The starting design was a 63-residue minibinder against an anti-sigma factor antagonist from Chloroflexota. It laid two helices and the loop between them across a mostly helical face of the target.

Target sequence: MIEIDVKQEDKVTIVELHGRLDSEGARKVRDELMPVAEAGSRVLLDMSDVDYMSSAGLRVLVMFYRKVDATAGAIVMTGLNQRIRDVMEMTGFLDFFSTSETREEALQALKS

Starting binder: PSRKERIAEAELRRLRALPEPLNVPGPGEEVTRAEYHRDVIELWEILLADARAKGRERRRRAA

Computed backbone of the complex, before any changes:
């Protein structure tokens, strides 16, 4: 099961995911994160405590990116471990979306 | 074509041409590798459609 923490730091919404992004986790993320994608939102998605991602998990992340993009927002993903990073590379999504190595770099990228 | 459109087109060509499904980690996964592969292709098809729709909208507004 995944746990979701949403925090606001200045104009950046920090979303921390903890645990497994499996089928049930993907439903929880969908239900809890889609409201975050408001017009012009700036989202830091911290994946540093995510240890597994199913195809349903990948789908919900893609859908969240689509919604943030559609509302003229910005999103940066950070903290991918090697297992999750490998999946993102094999599927092609690592280069498609904005990622950073550290939370501090993600915050700096989201300031404008 | 936009950067996102070019990326999506390139990824679809690559994924459709693979001789075997993506070798993604399987433990605890509820779908087969073939199903995972088709899911990924579908996601890129959605993203390509998004990019093309945005391109058409920009051209209509410019005309």

The binder's second helix set L43, W44 and L47 against a largely hydrophobic patch that included the target's V62, F93 and F96, with salt bridges alongside. Its loop ran past the target's M90, T91, V87 and Y52. All structures and outcomes here come from a prediction model, and real binding may differ.

Round 1 made the substitutions L22V and W44V, and ranked far worse than the start, which served as the baseline. L22 had rested on the target's M90 and T91, which valine no longer reached. W44 had covered target G92, F93 and F96 and hydrogen-bonded to the T91 backbone, while V44 kept only F93. Either shortened side chain could account for the loss.

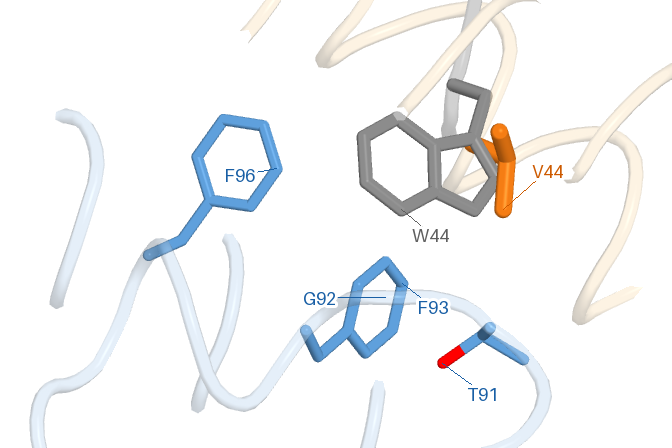
W44V beside target T91, G92, F93 and F96, with the old side chain gray, the new one orange and target residues blue. The close-ups each come from a single predicted structure, whose polar contacts are dashed; only those that persist from model to model count as bonds in the text.

Round 2 tried L22K alone, and predicted affinity was far lower. The contacts with target M90 and T91 disappeared and nothing replaced them. A charged lysine probably prefers solvent to the nonpolar surface that leucine had covered.

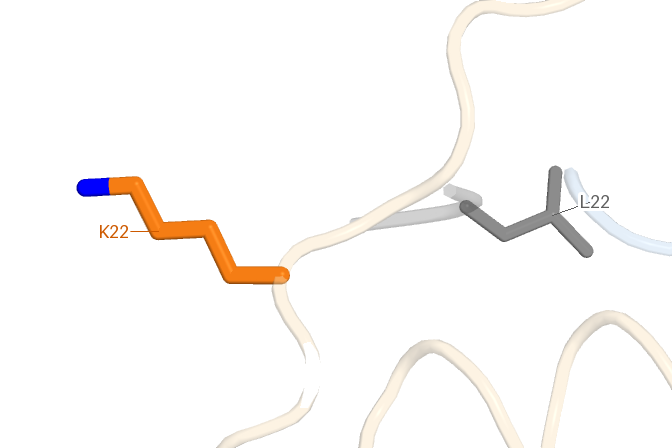
L22K, with the old binder overlaid on the new pose.

In round 3, E11R, V31A and L47M together ranked worse. R11 still lay against target G92, A31 lost a faint contact with target S55, and M47 gave up target V62. The binder's R14 also lost its hydrogen bond to the target's M90 backbone, so no single cause stood out.

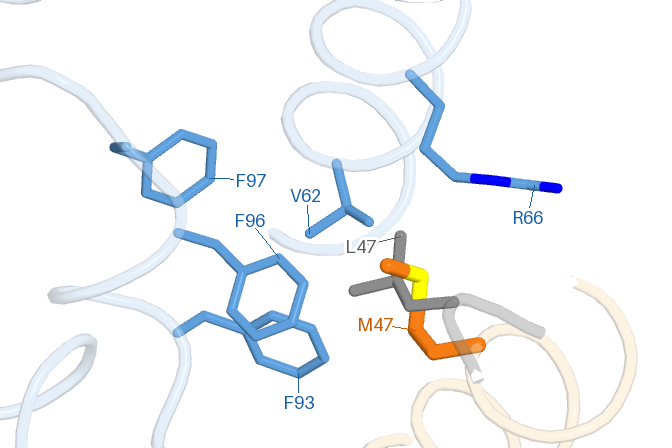
L47M among target V62, R66, F93 and F96.

Round 4 combined L15I, E30L and W44S, and was predicted to bind far worse. The model could not place this binder reliably, leaving no new contacts to interpret. Losing the tryptophan ring was a plausible cause, but E30 had also supplied a hydrogen bond, to target S23, that a leucine side chain cannot make.

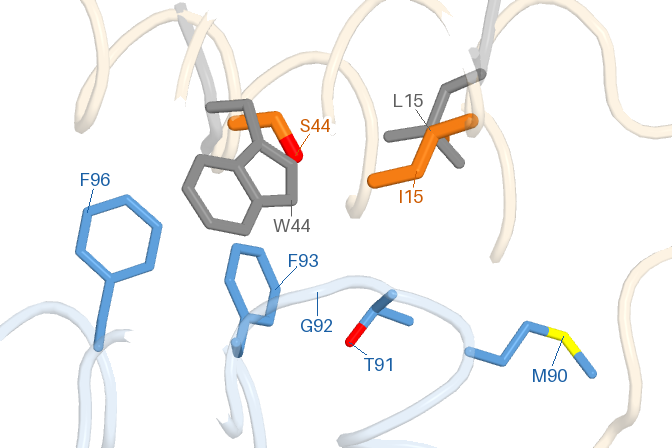
W44S and L15I near target M90, T91, F93 and F96.

E11M, L15E and V24N, in round 5, lowered predicted affinity. M11 kept the contact with target G92, but the polar replacements at 15 and 24 lost light contacts around target M90. The loop also let go of target T91 and V87, suggesting that this area suits nonpolar neighbours.

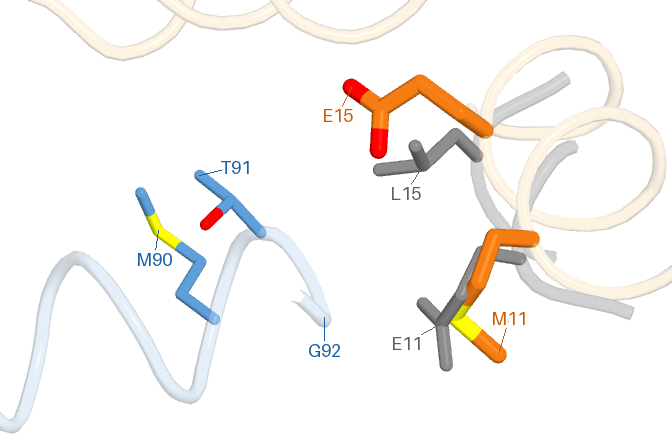
E11M and L15E beside target M90, T91 and G92.

Round 6 tried V24P, which ranked better and became the baseline. Valine had only grazed target M90, and proline made no lasting contact itself. However, the binder's P25 now met target Y52 and its Y36 met target M90, although E29 lost a hydrogen bond to target Y52. Proline restricts the backbone and may have favored a better-fitting loop shape.

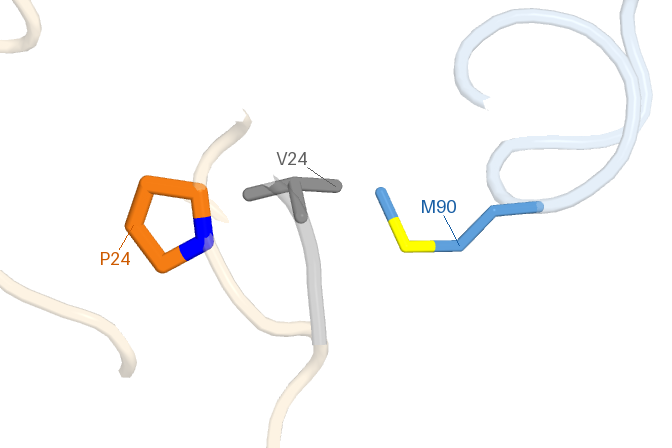
V24P near target M90.

With E29R in round 7, predicted affinity was about unchanged, and the baseline stayed. E29 had hydrogen-bonded to target Y52 and S55, whereas arginine merely brushed Y52. The binder's E30 gained a hydrogen bond to the target's S23 backbone, perhaps compensating.

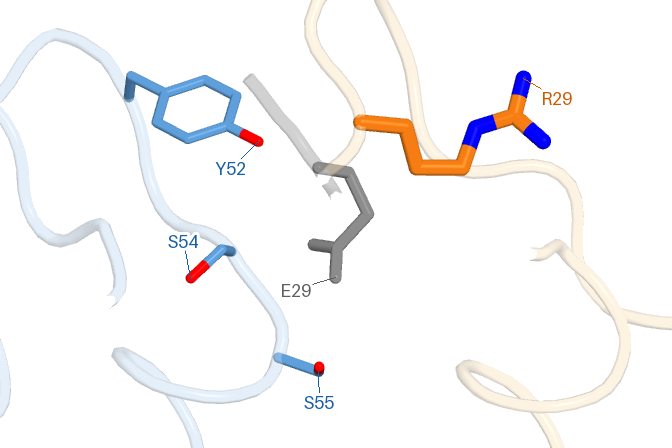
E29R beside target Y52, S54 and S55.

Round 8 brought L15I, G26Y and L47R, and ranked far worse. L47 had nestled among target V62, Y65, R66, F93 and F96. Of those, arginine kept only F93, reaching instead to the target's D95 and G92 backbone, and the whole binder shifted. I15 made no lasting contact, while Y26 found target V87 and T91. The new interactions apparently did not repay the disrupted fit.

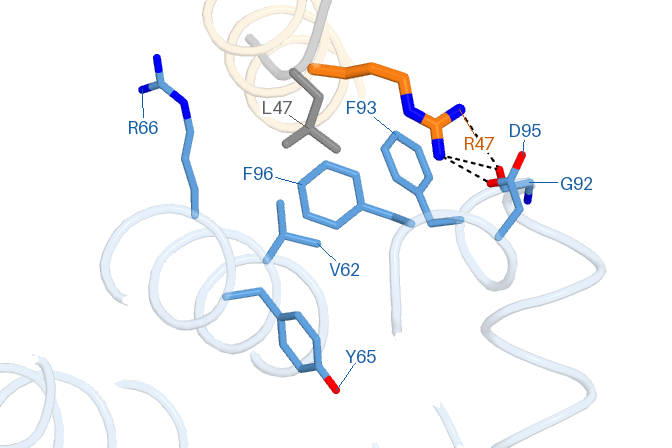
L47R with target V62, Y65, R66, F93, D95 and F96.

I7V, in round 9, was predicted to bind worse. Isoleucine had only skimmed target D95 and F96, yet trimming it also cost the contacts of binder R3, K4 and E11 with target D95, F96 and G92, respectively. Its extra carbon may have helped seat the first helix.

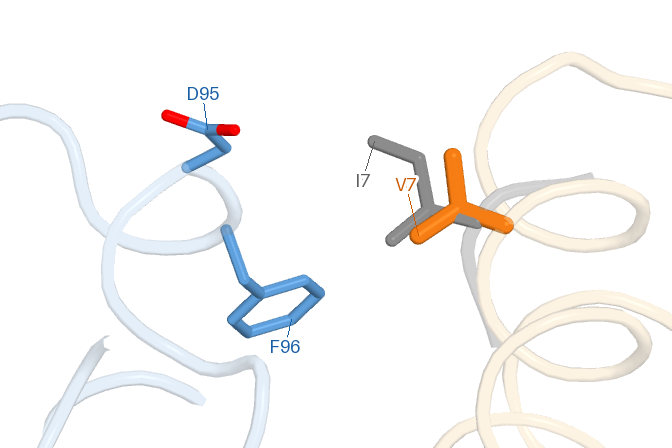
I7V near target D95 and F96.

Round 10 tested E30D, which ranked level with the baseline and was not kept. Aspartate turned a marginal contact with target S23 into a hydrogen bond. Such a bond may gain little where water can satisfy the same groups.

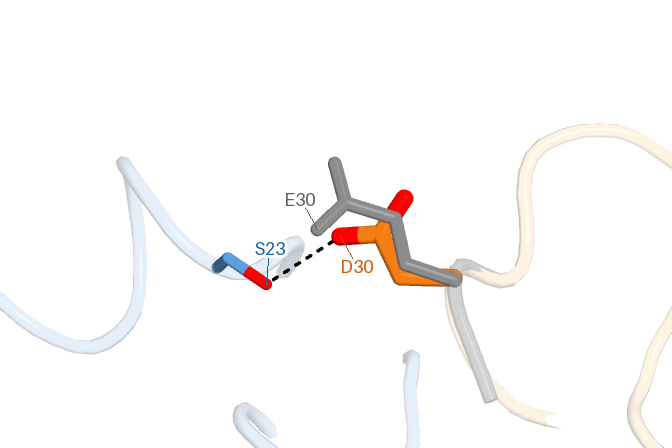
E30D beside target S23.

Round 11 paired P27A with E29R and left predicted affinity much the same, so the baseline held. Alanine lost proline's light contacts with target R20 and Y52. As in round 7, R29 gave up its predecessor's hydrogen bonds while E30 engaged the target's S23 backbone.

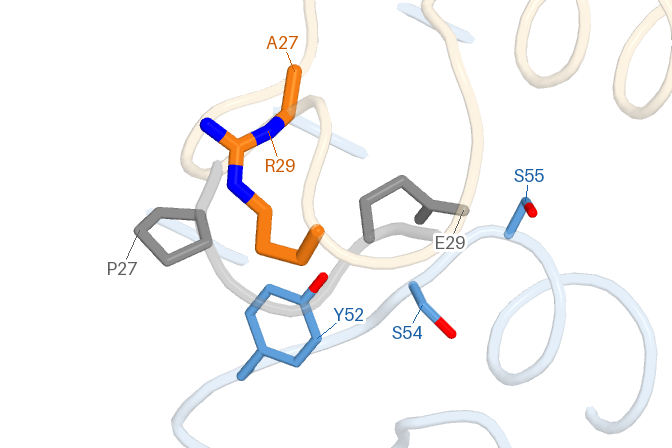
E29R and P27A near target Y52, S54 and S55.

Round 12 made E11N, P27A and E29R together, and predicted affinity was higher. All three entered the baseline. N11 only grazed target T91 and G92, and R29 leaned on target Y52 despite the like charges of target R20 and R83 nearby. The loop traded some contacts for others, with P24 settling on target V87 and M90, and P25 on target R83. Comparison with round 11 pointed to E11N as the difference in this background, though its own contacts did not explain why.

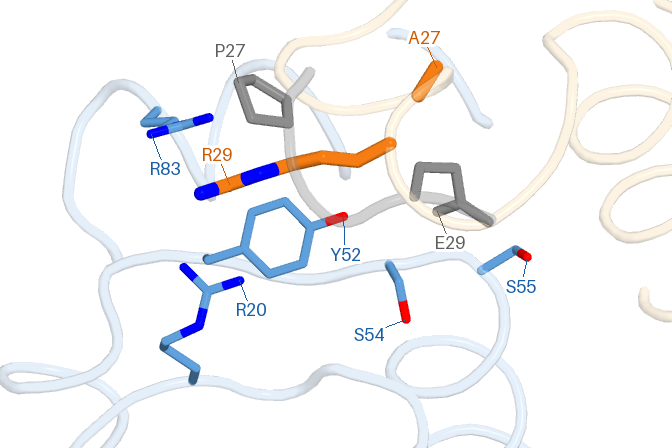
E29R and P27A with target R20, Y52, S55 and R83.

In round 13, L22I with L47A ranked worse. Isoleucine weakened the loop's contact with target T91, and alanine retained only F96 of the target residues around L47. Both changes presumably loosened the packing, one through altered branching and the other through lost volume.

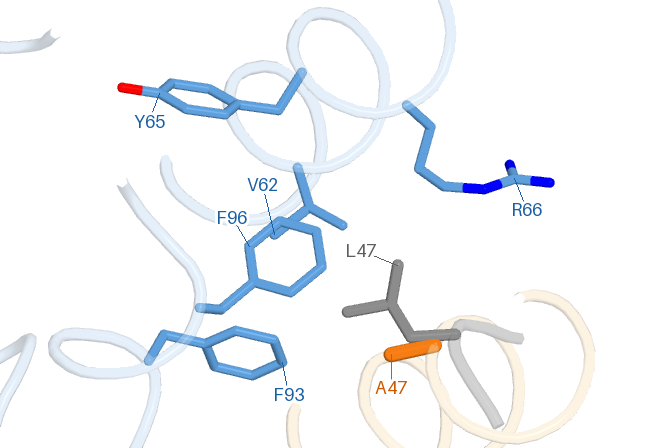
L47A among target V62, Y65, R66, F93 and F96.

R14H and Y36Q followed in round 14, and the design was predicted to bind far worse. The shorter histidine lost the hydrogen bond to the target's M90 backbone. Glutamine still touched target S55, but the binder's P24 and P25 came away from target V87, M90 and R83. The two substitutions' shares could not be separated.

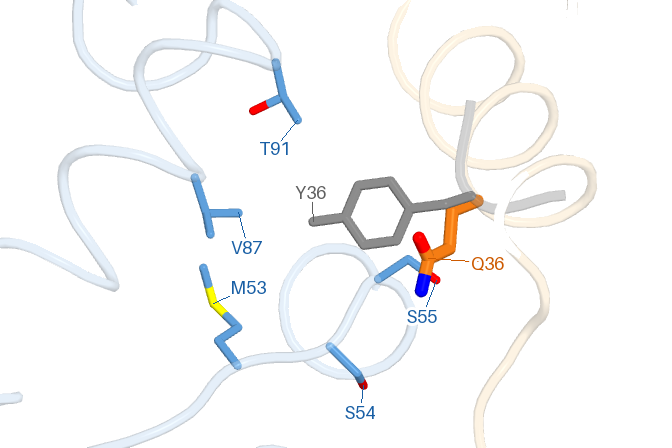
Y36Q near target S54, S55, V87 and T91.

Round 15, with I46E and L47M, gave much lower predicted affinity. I46 had lain against target R66, whereas glutamate formed a salt bridge with target R59. Methionine kept most of leucine's partners but lost target Y65. The added charge pair seemingly could not replace close nonpolar packing.

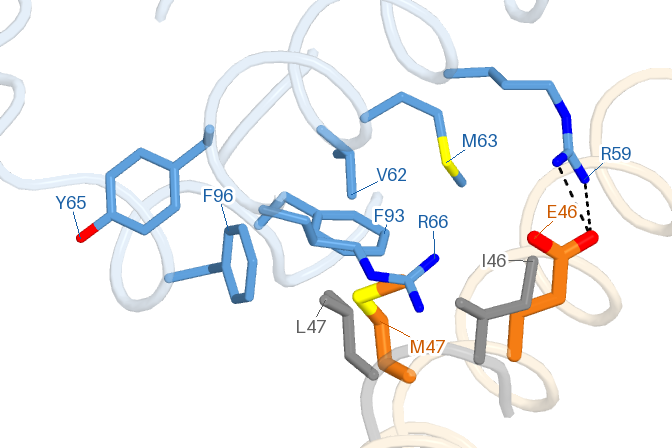
L47M and I46E with target R59, V62, Y65 and R66.

Round 16 tried Y36K alone, and it ranked far worse. Lysine lost the contact with target S55, and the binder's P24 and P25 lost the same contacts as in round 14. Seeing this with both replacements suggested that the tyrosine ring helped hold the loop against the target.

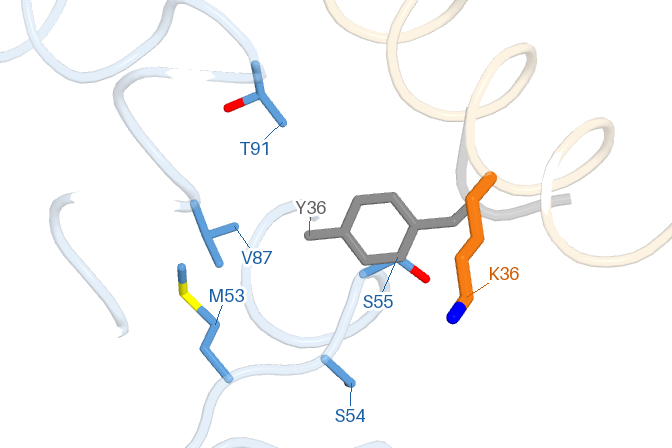
Y36K near target S54, S55, V87 and T91.

Round 17 introduced R33L and A34P, which together were predicted to bind better and were kept. Neither position made lasting contact with the target before or after, so contacts did not explain the gain. Proline often suits a helix's first turn and might have steadied the start of the second helix, but neither substitution was tested alone.

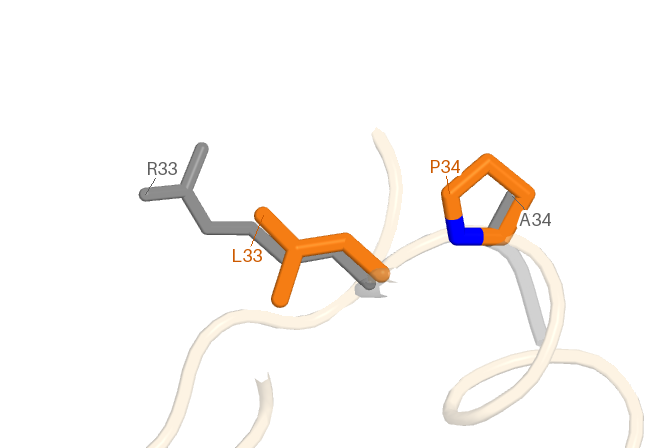
R33L and A34P in the binder's second helix.

That design was the best overall and ranked far better than the start, carrying E11N, V24P, P27A, E29R, R33L and A34P.

Final binder: PSRKERIAEANLRRLRALPEPLNPPGAGREVTLPEYHRDVIELWEILLADARAKGRERRRRAA

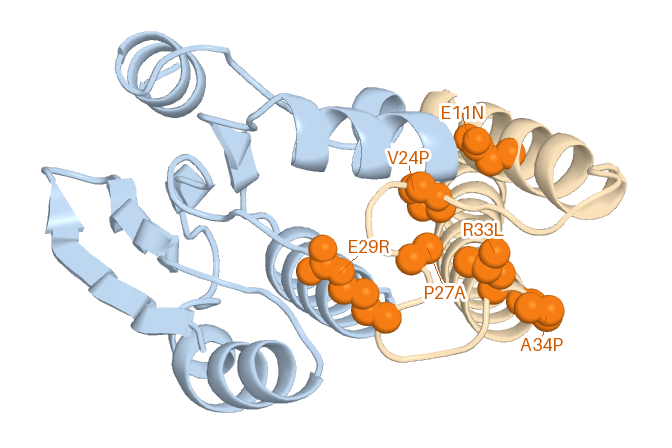
The final complex, with the target pale blue, the binder pale orange and the changed side chains as orange spheres.

For this target, the predictions favor a hydrophobic core of binder L43, W44 and L47 over the target's V62, F93 and F96, with the tryptophan also bonding to the target's T91 backbone. Every design that replaced W44 or L47 ranked lower, though always with other substitutions present. Beside that core, binder I46 lies against target R66, while binder E42, D50 and K54, never varied, pair with target R59, R66 and D69.

The predictions also favor support for the loop and first helix: leucine at binder position 22, prolines at 24 and 25 near target V87, tyrosine at 36, isoleucine at 7, and probably arginine at 14 to reach the target's M90 backbone. Asparagine at 11 helped alongside A27 and R29, and L33 with P34 helped from outside the interface. Binder positions 29 and 30 tolerated some polar swaps. What the predictions disfavor is shrinking the nonpolar and aromatic contact residues or replacing them with charges, even when a new salt bridge forms.